# Reading a Minibinder Interface with a ComF Family Protein

Our target is a ComF family protein from an unclassified Thiomonas, possibly just one domain of it.

Target sequence: MSARVPPPPRNLFAALLRALLPDGRCRLCGLPSRAPLCSACQCERPAHWRCPRCALALGGPAALCGNCALRRPAFAGTLAWGDYAAPWDRLVAQFKFGDDAALARWLGMLLGQRLRAERPGWAPPRCVVPVPLSAARLRRRGYNQAWELARGLAAELGWPCDCTLLQRRREGPAQSELRLVQRAANVRGAFVAAPLARGARLLLVDDVMTSGNTAEHACRALLRAGADDVRVAVLLRTPAPMPR

Our starting point is this 93-residue minibinder: SSSSDEEEEDEYLSRAILLYLRYYERGEEEEYRRAMRELIREFGDYDDEEVDELVDLLTFVFEFQEIVEDGDGYELLLRSGGEVVKERRVRRV

The predicted pose of the binder on its target:
Amino acid sequence: MSARVPPPPRNLFAALLRALLPDGRCRLCGLPSRAPLCSACQCERPAHWRCPRCALALGGPAALCGNCALRRPAFAGTLAWGDYAAPWDRLVAQFKFGDDAALARWLGMLLGQRLRAERPGWAPPRCVVPVPLSAARLRRRGYNQAWELARGLAAELGWPCDCTLLQRRREGPAQSELRLVQRAANVRGAFVAAPLARGARLLLVDDVMTSGNTAEHACRALLRAGADDVRVAVLLRTPAPMPR
Amino acid sequence: SSSSDEEEEDEYLSRAILLYLRYYERGEEEEYRRAMRELIREFGDYDDEEVDELVDLLTFVFEFQEIVEDGDGYELLLRSGGEVVKERRVRRV
């Protein structure tokens, strides 16, 4: 655990968002709402079909997306609430940069409700685990939004959660010198996990899955530490790139 | 006790509003993004991905405001059903 918990920086964007965005209205459509999102925005489903492994939106029914069919990811399955596209990407930016831990936690509760409804066959995990932020990003943001999502999801489902089990590799003077040598090699070992009892099932939580590389590396660290099964829950999944 | 914080907020916000009015509202999106990226980098040590996300966030917030220039700055008005539901006065610093 790093002893360099940053002091709370003055967050100009959080101040701007509080000054400019209305209370009592949906954060996406602006209509009156007692909750952060109105019922219509909560119920929106932009994709009917998704890859069960990585949650990529599909144009029709398929067992897996093309990438997962060719190279199976280390994680066993993914739930995504929606697609990372306008206007939903701006919702994530609001809590990511706006110091809105309560919004992130509330969205985690919604993600938990979606998981209960859509993944009844997933066994409860021993622990819900957030993808950790780098030290630099944590210092700038003041909190880890994936942790707040994980807390909200875990509280909704009555599951334990732990923000210390998975960490990014520490940065220090000796590590900085070694990093110069390793920068050209690869990004293997970006995550370190505490040892796990044999047979652990884990749920990894993040705000957005883009290519899946972060989830892949986090999952591999958990598996090396003793996990038998790692599944993923994200709020948003980036859609397939445009055809070439 | 937060008077200097408000001045700093107004300084950055007034500069962002000027870029939005000068470029974005005139359809000059490439110029807008370039200038806004430079401004956001003055806010803090953000990486390139974060800067692009912040440009999009600020643009989104401004798109919902009615921005009224007056003698010493801007007034940002958020309306719903014709009623002002939120307002923020920004001094030009």
């Amino acid at each position: 655990m790093s002893a360099r918990v940053p002091p709370p920086p003055r967050n100009l964007f959080a101040a701007l968002l509080r000054a400019l965005l209305p209370d009592g209205r949906c954060r996406l459509c602006g209509l009156p709402s007692r909750a952060p999102l109105c019922s219509a925005c909560q119920c929106e489903r932009p994709a009917h079909w998704r890859c069960p492994r990585c949650a990529l939106a599909l144009g029709g029914p398929a067992a897996l997306c093309g990438n997962c069919a060719l190279r199976r990811p280390a994680f066993a399955g993914t739930l995504a609430w929606g697609d990372y596209a306008a206007p939903w990407d701006r919702l994530v930016a609001q809590f990511k940069f706006g110091d809105d831990a309560a919004l992130a936690r509330w969205l985690g509760m919604l993600l938990g409700q979606r998981l209960r409804a859509e993944r009844p066959g997933w066994a409860p995990p021993r622990c819900v685990v957030p993808v950790p932020l780098s030290a630099a990003r944590l210092r700038r943001r003041g909190y880890n939004q994936a942790w707040e999502l994980a807390r909200g999801l875990a509280a909704e489902l009555g599951w334990p959660c732990d923000c210390t089990l998975l960490q990014r590799r520490r940065e220090g003077p000796a590590q900085s010198e070694l990093r110069l040598v390793q920068r050209a090699a690869n990004v293997r070992g970006a995550f370190v996990a505490a040892p796990l009892a044999r047979g652990a099932r884990l749920l990894l939580v993040d705000d957005v899955m883009t290519s899946g590389n972060t989830a892949e590396h986090a999952c591999r660290a958990l598996l090396r530490a003793g996990a038998d099964d790692v599944r993923v829950a994200v709020l948003l999944r980036t859609p397939a790139p445009m055809p070439r | 006790s937060s008077s200097s914080d408000e001045e700093e907020e107004d300084e950055y916000l007034s500069r962002a509003i000027l870029l939005y009015l000068r470029y974005y509202e005139r359809g000059e999106e490439e110029e807008y993004r370039r200038a806004m990226r430079e401004l956001i980098r003055e806010f803090g040590d953000y990486d390139d991905e974060e800067v692009d996300e912040l440009v999009d966030l600020l643009t989104f917030v401004f798109e919902f405001q009615e921005i009224v220039e007056d003698g010493d700055g801007y007034e940002l008005l958020l309306r719903s059903g014709g009623e002002v539901v939120k307002e923020r006065r920004v001094r030009r610093v």

The site on the target has a hydrophobic stretch, including L12, F13, L16, L17 and L20, with F97 nearby. Around it lie basic residues such as R10, K96, R137, R140 and R141.

Every structure and outcome here comes from computation, and no affinity has been measured. Each trial mutates the binder and is compared with the baseline, the best design up to that point.

## Trial 1: L13→I and E53→D

We begin with two mutations. Binder L13, in helix 1, rests against target L16. Binder E53, in helix 3, reaches the target's Y84 with a hydrogen bond, K96 with a salt bridge and F97 through packing. The pair ranks lower. No reliable bound arrangement emerges, and we cannot tell here which mutation is responsible.

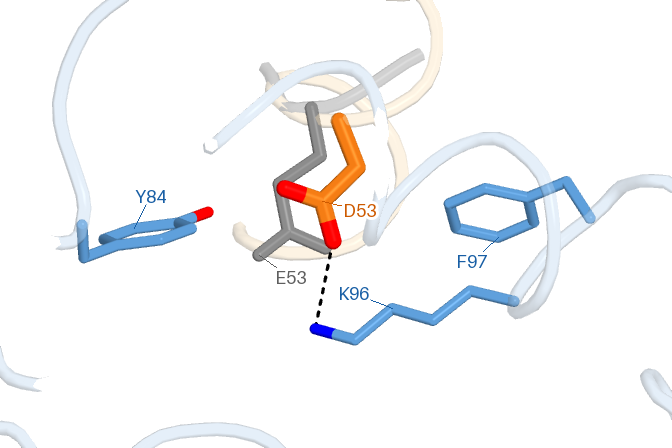
E53→D beside target Y84, K96 and F97, with the old side chain gray, the new one orange and target residues blue. Here and below, any dashes link polar atoms that lie close in one sampled model; the text counts only contacts that most of the models share.

## Trial 2: L54→Y and L78→T

Binder L54, in helix 3, lies against target F13 and F97, while L78, in strand 2, meets target P22. Changing them to tyrosine and threonine is expected to reduce affinity. The placement of the binder is again uncertain. Both mutations add a hydroxyl at a hydrophobic contact, and either could matter.

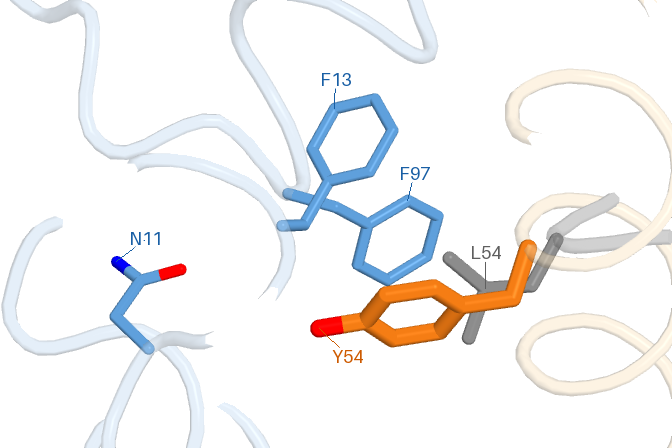
L54→Y with target N11, F13 and F97.

## Trial 3: E9→Q

In helix 1, binder E9 forms a salt bridge with target R10. Glutamine removes the charge, and the ranking hardly moves. Q9 only grazes target A15, so the bridge seems dispensable.

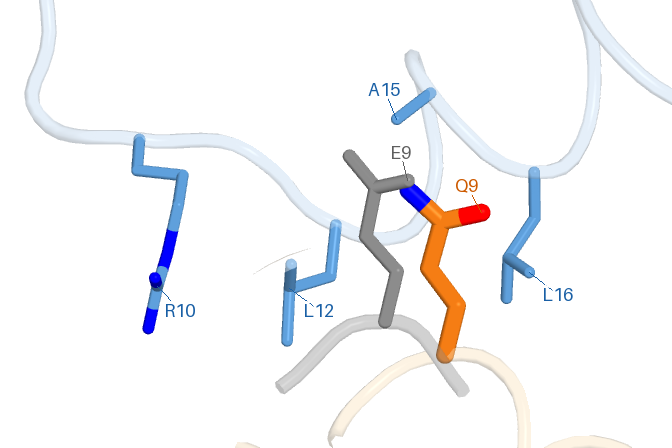
E9→Q with target R10, L12, A15 and L16.

## Trial 4: L54→Y

Now we take L54→Y alone, changing the leucine that touches target F13 and F97. It ranks lower, with no dependable model of the complex. This mutation is thus enough to do harm, perhaps because tyrosine is too bulky or polar for that space. The effect of L78→T remains unknown.

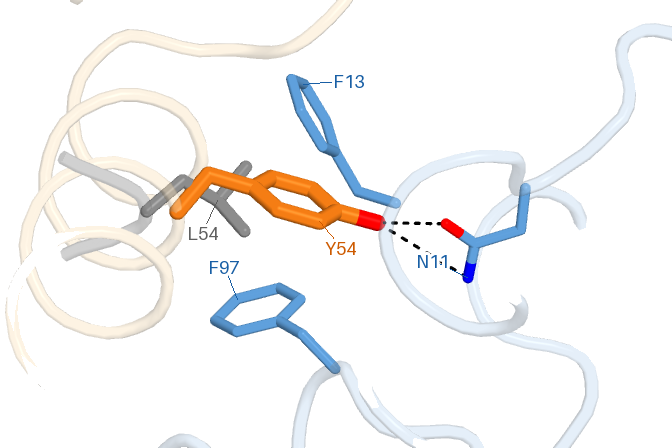
L54→Y on its own, near target N11, F13 and F97.

## Trial 5: F64→R

Binder F64, in helix 3, has no consistent contact with the target. Arginine here is expected to enhance affinity, and it joins the baseline. R64 makes no lasting contact either, although binder K86 now meets target P22. The contacts offer no clear explanation.

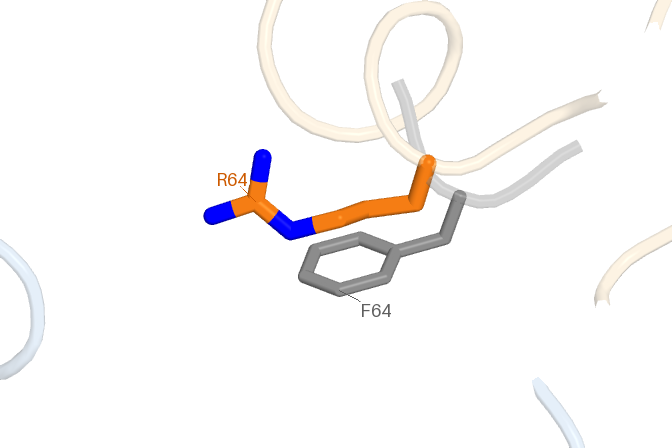
F64→R, with no target residue near enough to draw.

## Trial 6: Y12→L

Back in helix 1, binder Y12 leans on the target's L12. With leucine, the design ranks higher and becomes the baseline. The new side chain touches target L12, F13 and L16, although binder E8, F43 and V85 lose contacts. A wholly nonpolar group probably suits this greasy surface better.

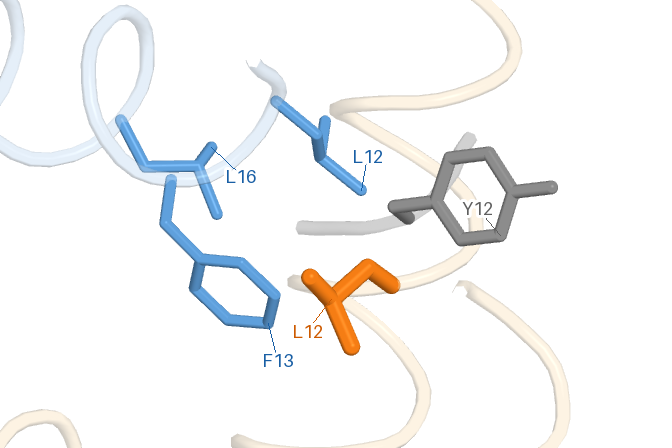
Binder Y12→L with target L12, F13 and L16.

## Trial 7: L12→F

The binder's new L12, against target L12, F13 and L16, now becomes phenylalanine. This is expected to enhance affinity further, so we carry it forward. Its partners stay the same. The ring may cover them more fully than leucine does, without tyrosine's hydroxyl to accommodate.

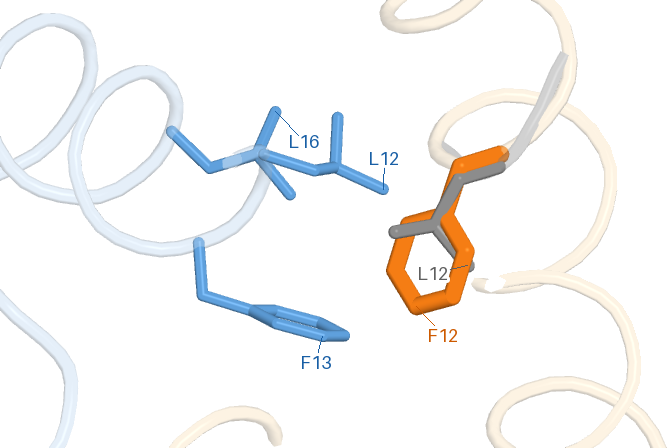
Binder L12→F with target L12, F13 and L16.

## Trial 8: K86→Y

Binder K86, in strand 3, hydrogen-bonds to the target backbone at R18 and L21 and touches A19 and L21. The tyrosine variant ranks far lower. Y86 bonds instead to the backbone of A19 and contacts A19, L20 and P22, while binder L76 loses target L20. A rigid ring may be a poor substitute for a flexible amine among backbone carbonyls.

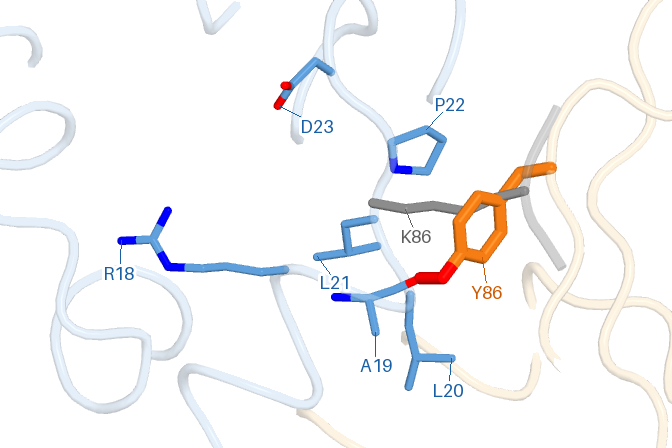
K86→Y along target residues R18 to D23.

## Trial 9: L58→W and Q65→Y

Binder L58, in helix 3, only brushes target F13. Q65, in the following loop, hydrogen-bonds to the backbone of target L20. Together, tryptophan and tyrosine are expected to enhance affinity, and both enter the baseline.

W58 spreads across target F13, L16, L17 and L20. Y65 keeps the backbone bond and adds packing against L20. Other contacts shift too, including the loss of binder K86's bond to target R18. Fuller hydrophobic coverage is the likely reason, but we cannot divide the credit.

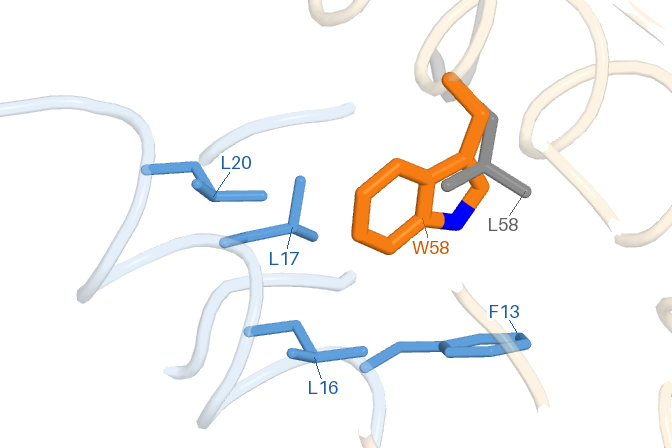
L58→W with target F13, L16, L17 and L20.

## Trial 10: Y46→F

Binder Y46 sits in the loop before helix 3, touching target F13, F97 and R140. Removing its hydroxyl leaves predicted affinity about the same, and we keep tyrosine. F46 contacts only F13, suggesting that the other two contacts add little.

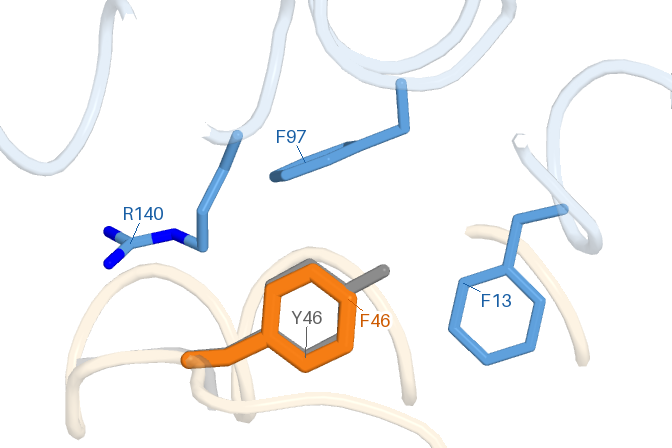
Y46→F with target F13, F97 and R140.

## Trial 11: D47→N

Next door, binder D47 forms salt bridges with target R137 and R140. Asparagine ranks about level, so the baseline stands. N47 scarcely reaches R140, and binder D45 and Y46 lose their contacts with it. The nearby acids E49 and E50 may make this charge redundant.

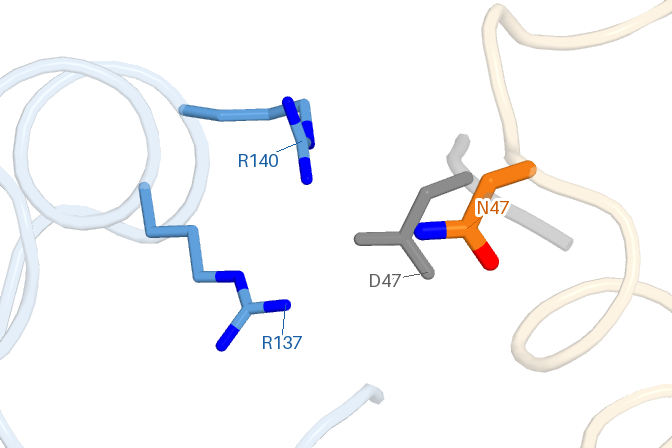
D47→N with target R137 and R140.

## Trial 12: L13→K

We return to binder L13, which rests on target L16. Lysine is expected to reduce affinity sharply. K13 still touches L16, but binder F43 loses target F13 and binder L57 loses target Q94. A charge beside this hydrophobic surface is probably costly to bury.

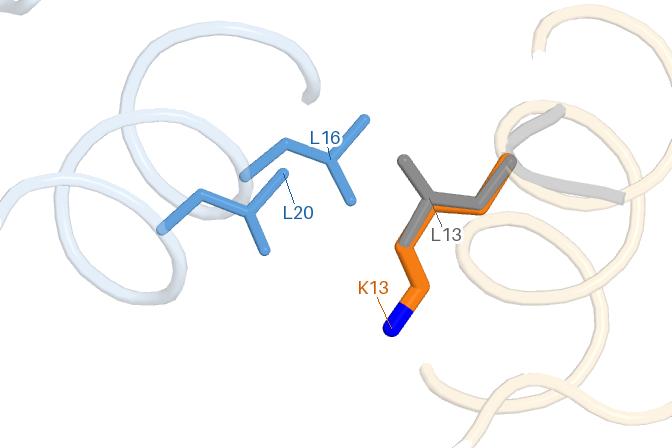
Binder L13→K with target L16 and L20.

## Trial 13: E53→D

Here we shorten binder E53 alone, the partner of target Y84, K96 and F97. The design ranks lower. D53 retains all three interactions, while binder F43 and D56 lose target F13 and R90, respectively. Perhaps the shorter acid reaches its partners only by shifting the surrounding interface.

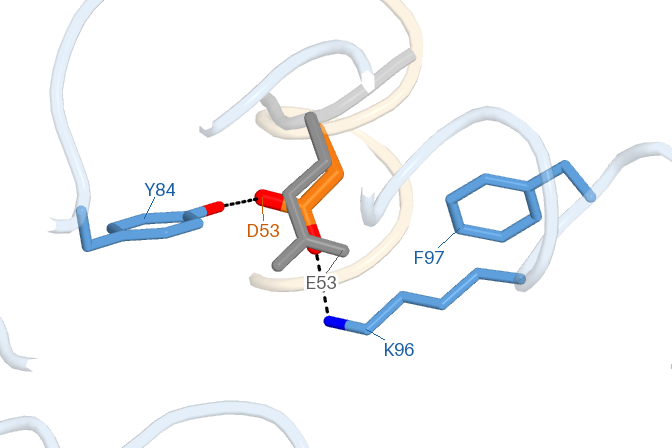
E53→D on its own, with target Y84, K96 and F97.

## Trial 14: E50→I

Binder E50, in helix 3, forms salt bridges with target R137, R140 and R141 and lies against F97 and R137. Isoleucine ranks far lower. Only the F97 contact survives, and binder D5, E9 and Y46 also lose contacts. A branched, nonpolar side chain seems ill suited to these basic surroundings.

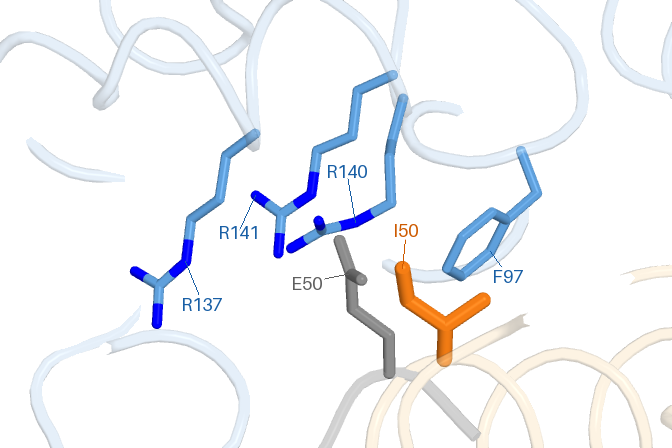
E50→I with target F97, R137, R140 and R141.

## Trial 15: E9→K

Binder E9 now touches target L12 and L16 as well as pairing with R10. Reversing its charge makes little difference to predicted affinity, and glutamate stays. K9 loses the bridge but keeps both leucine contacts. As with glutamine, the charge appears unimportant.

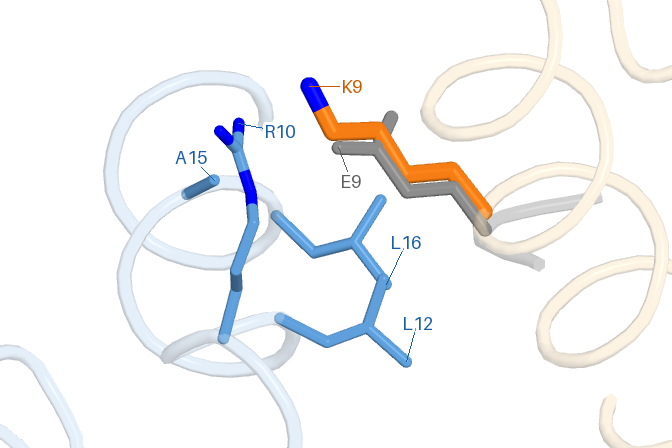
E9→K with target R10, L12, A15 and L16.

## Trial 16: R64→D

In the current baseline, binder R64 lightly skims target L21, C26, R27 and G30. Aspartate is expected to reduce affinity. D64 finds no stable partner, and binder D56 and V61 lose target R90 and L21, though E53 and K86 gain packing. Why arginine outranks both aspartate and phenylalanine remains unclear.

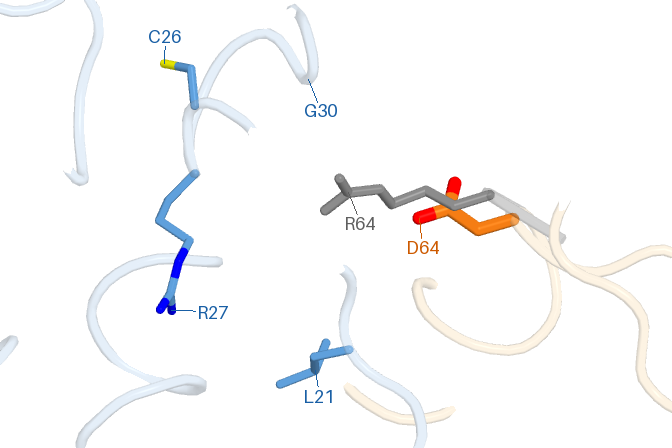
R64→D with target L21, C26, R27 and G30.

## Trial 17: E50→H

We revisit binder E50, with its bridges to target R137, R140 and R141 and its contact with F97. Histidine ranks about the same, leaving the baseline in place. H50 gives up the bridges but hydrogen-bonds to target K96 and packs against K96 and F97. Set beside isoleucine, this suggests that the position needs a polar partner for the target, though not necessarily an acid.

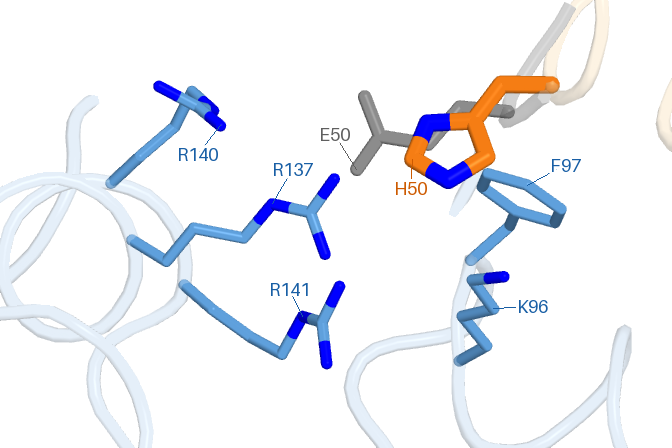
E50→H with target K96, F97, R137, R140 and R141.

## What this target wants

The best design comes from trial 9 and carries Y12→F, L58→W, F64→R and Q65→Y. It ranks far higher than the start, and its interface is predicted with confidence.

Final sequence: SSSSDEEEEDEFLSRAILLYLRYYERGEEEEYRRAMRELIREFGDYDDEEVDELVDLWTFVFERYEIVEDGDGYELLLRSGGEVVKERRVRRV

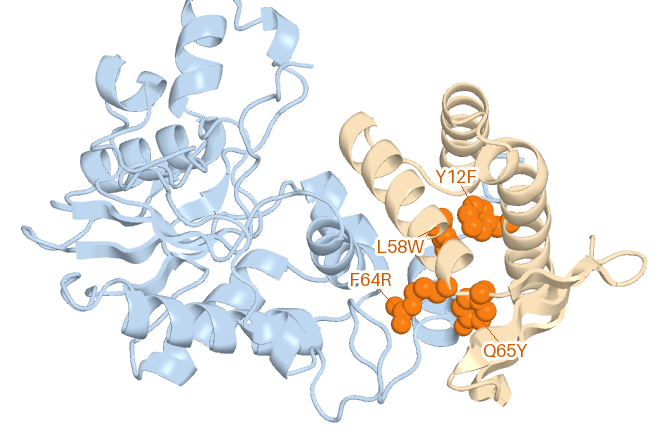
The final complex, with the target pale blue, the binder pale orange and the mutated side chains as orange spheres.

The predictions favor broad hydrophobic coverage of target F13, L16, L17 and L20. On the binder, that means phenylalanine at 12, leucine at 13 and 54, and tryptophan at 58 with tyrosine at 65, tested only as a pair.

Among the binder's polar positions, they favor glutamate at 53 for target Y84 and K96, glutamate or histidine at 50, and lysine at 86 beside the target backbone. Arginine is preferred at 64, for reasons we cannot see. Positions 9, 46 and 47 tolerate the mutations tried, so a modelled salt bridge is not always an important one.

The predictions argue against lysine at binder position 13, isoleucine at 50 and tyrosine at 86 most strongly, and also against tyrosine at 54 and aspartate at 53 or 64.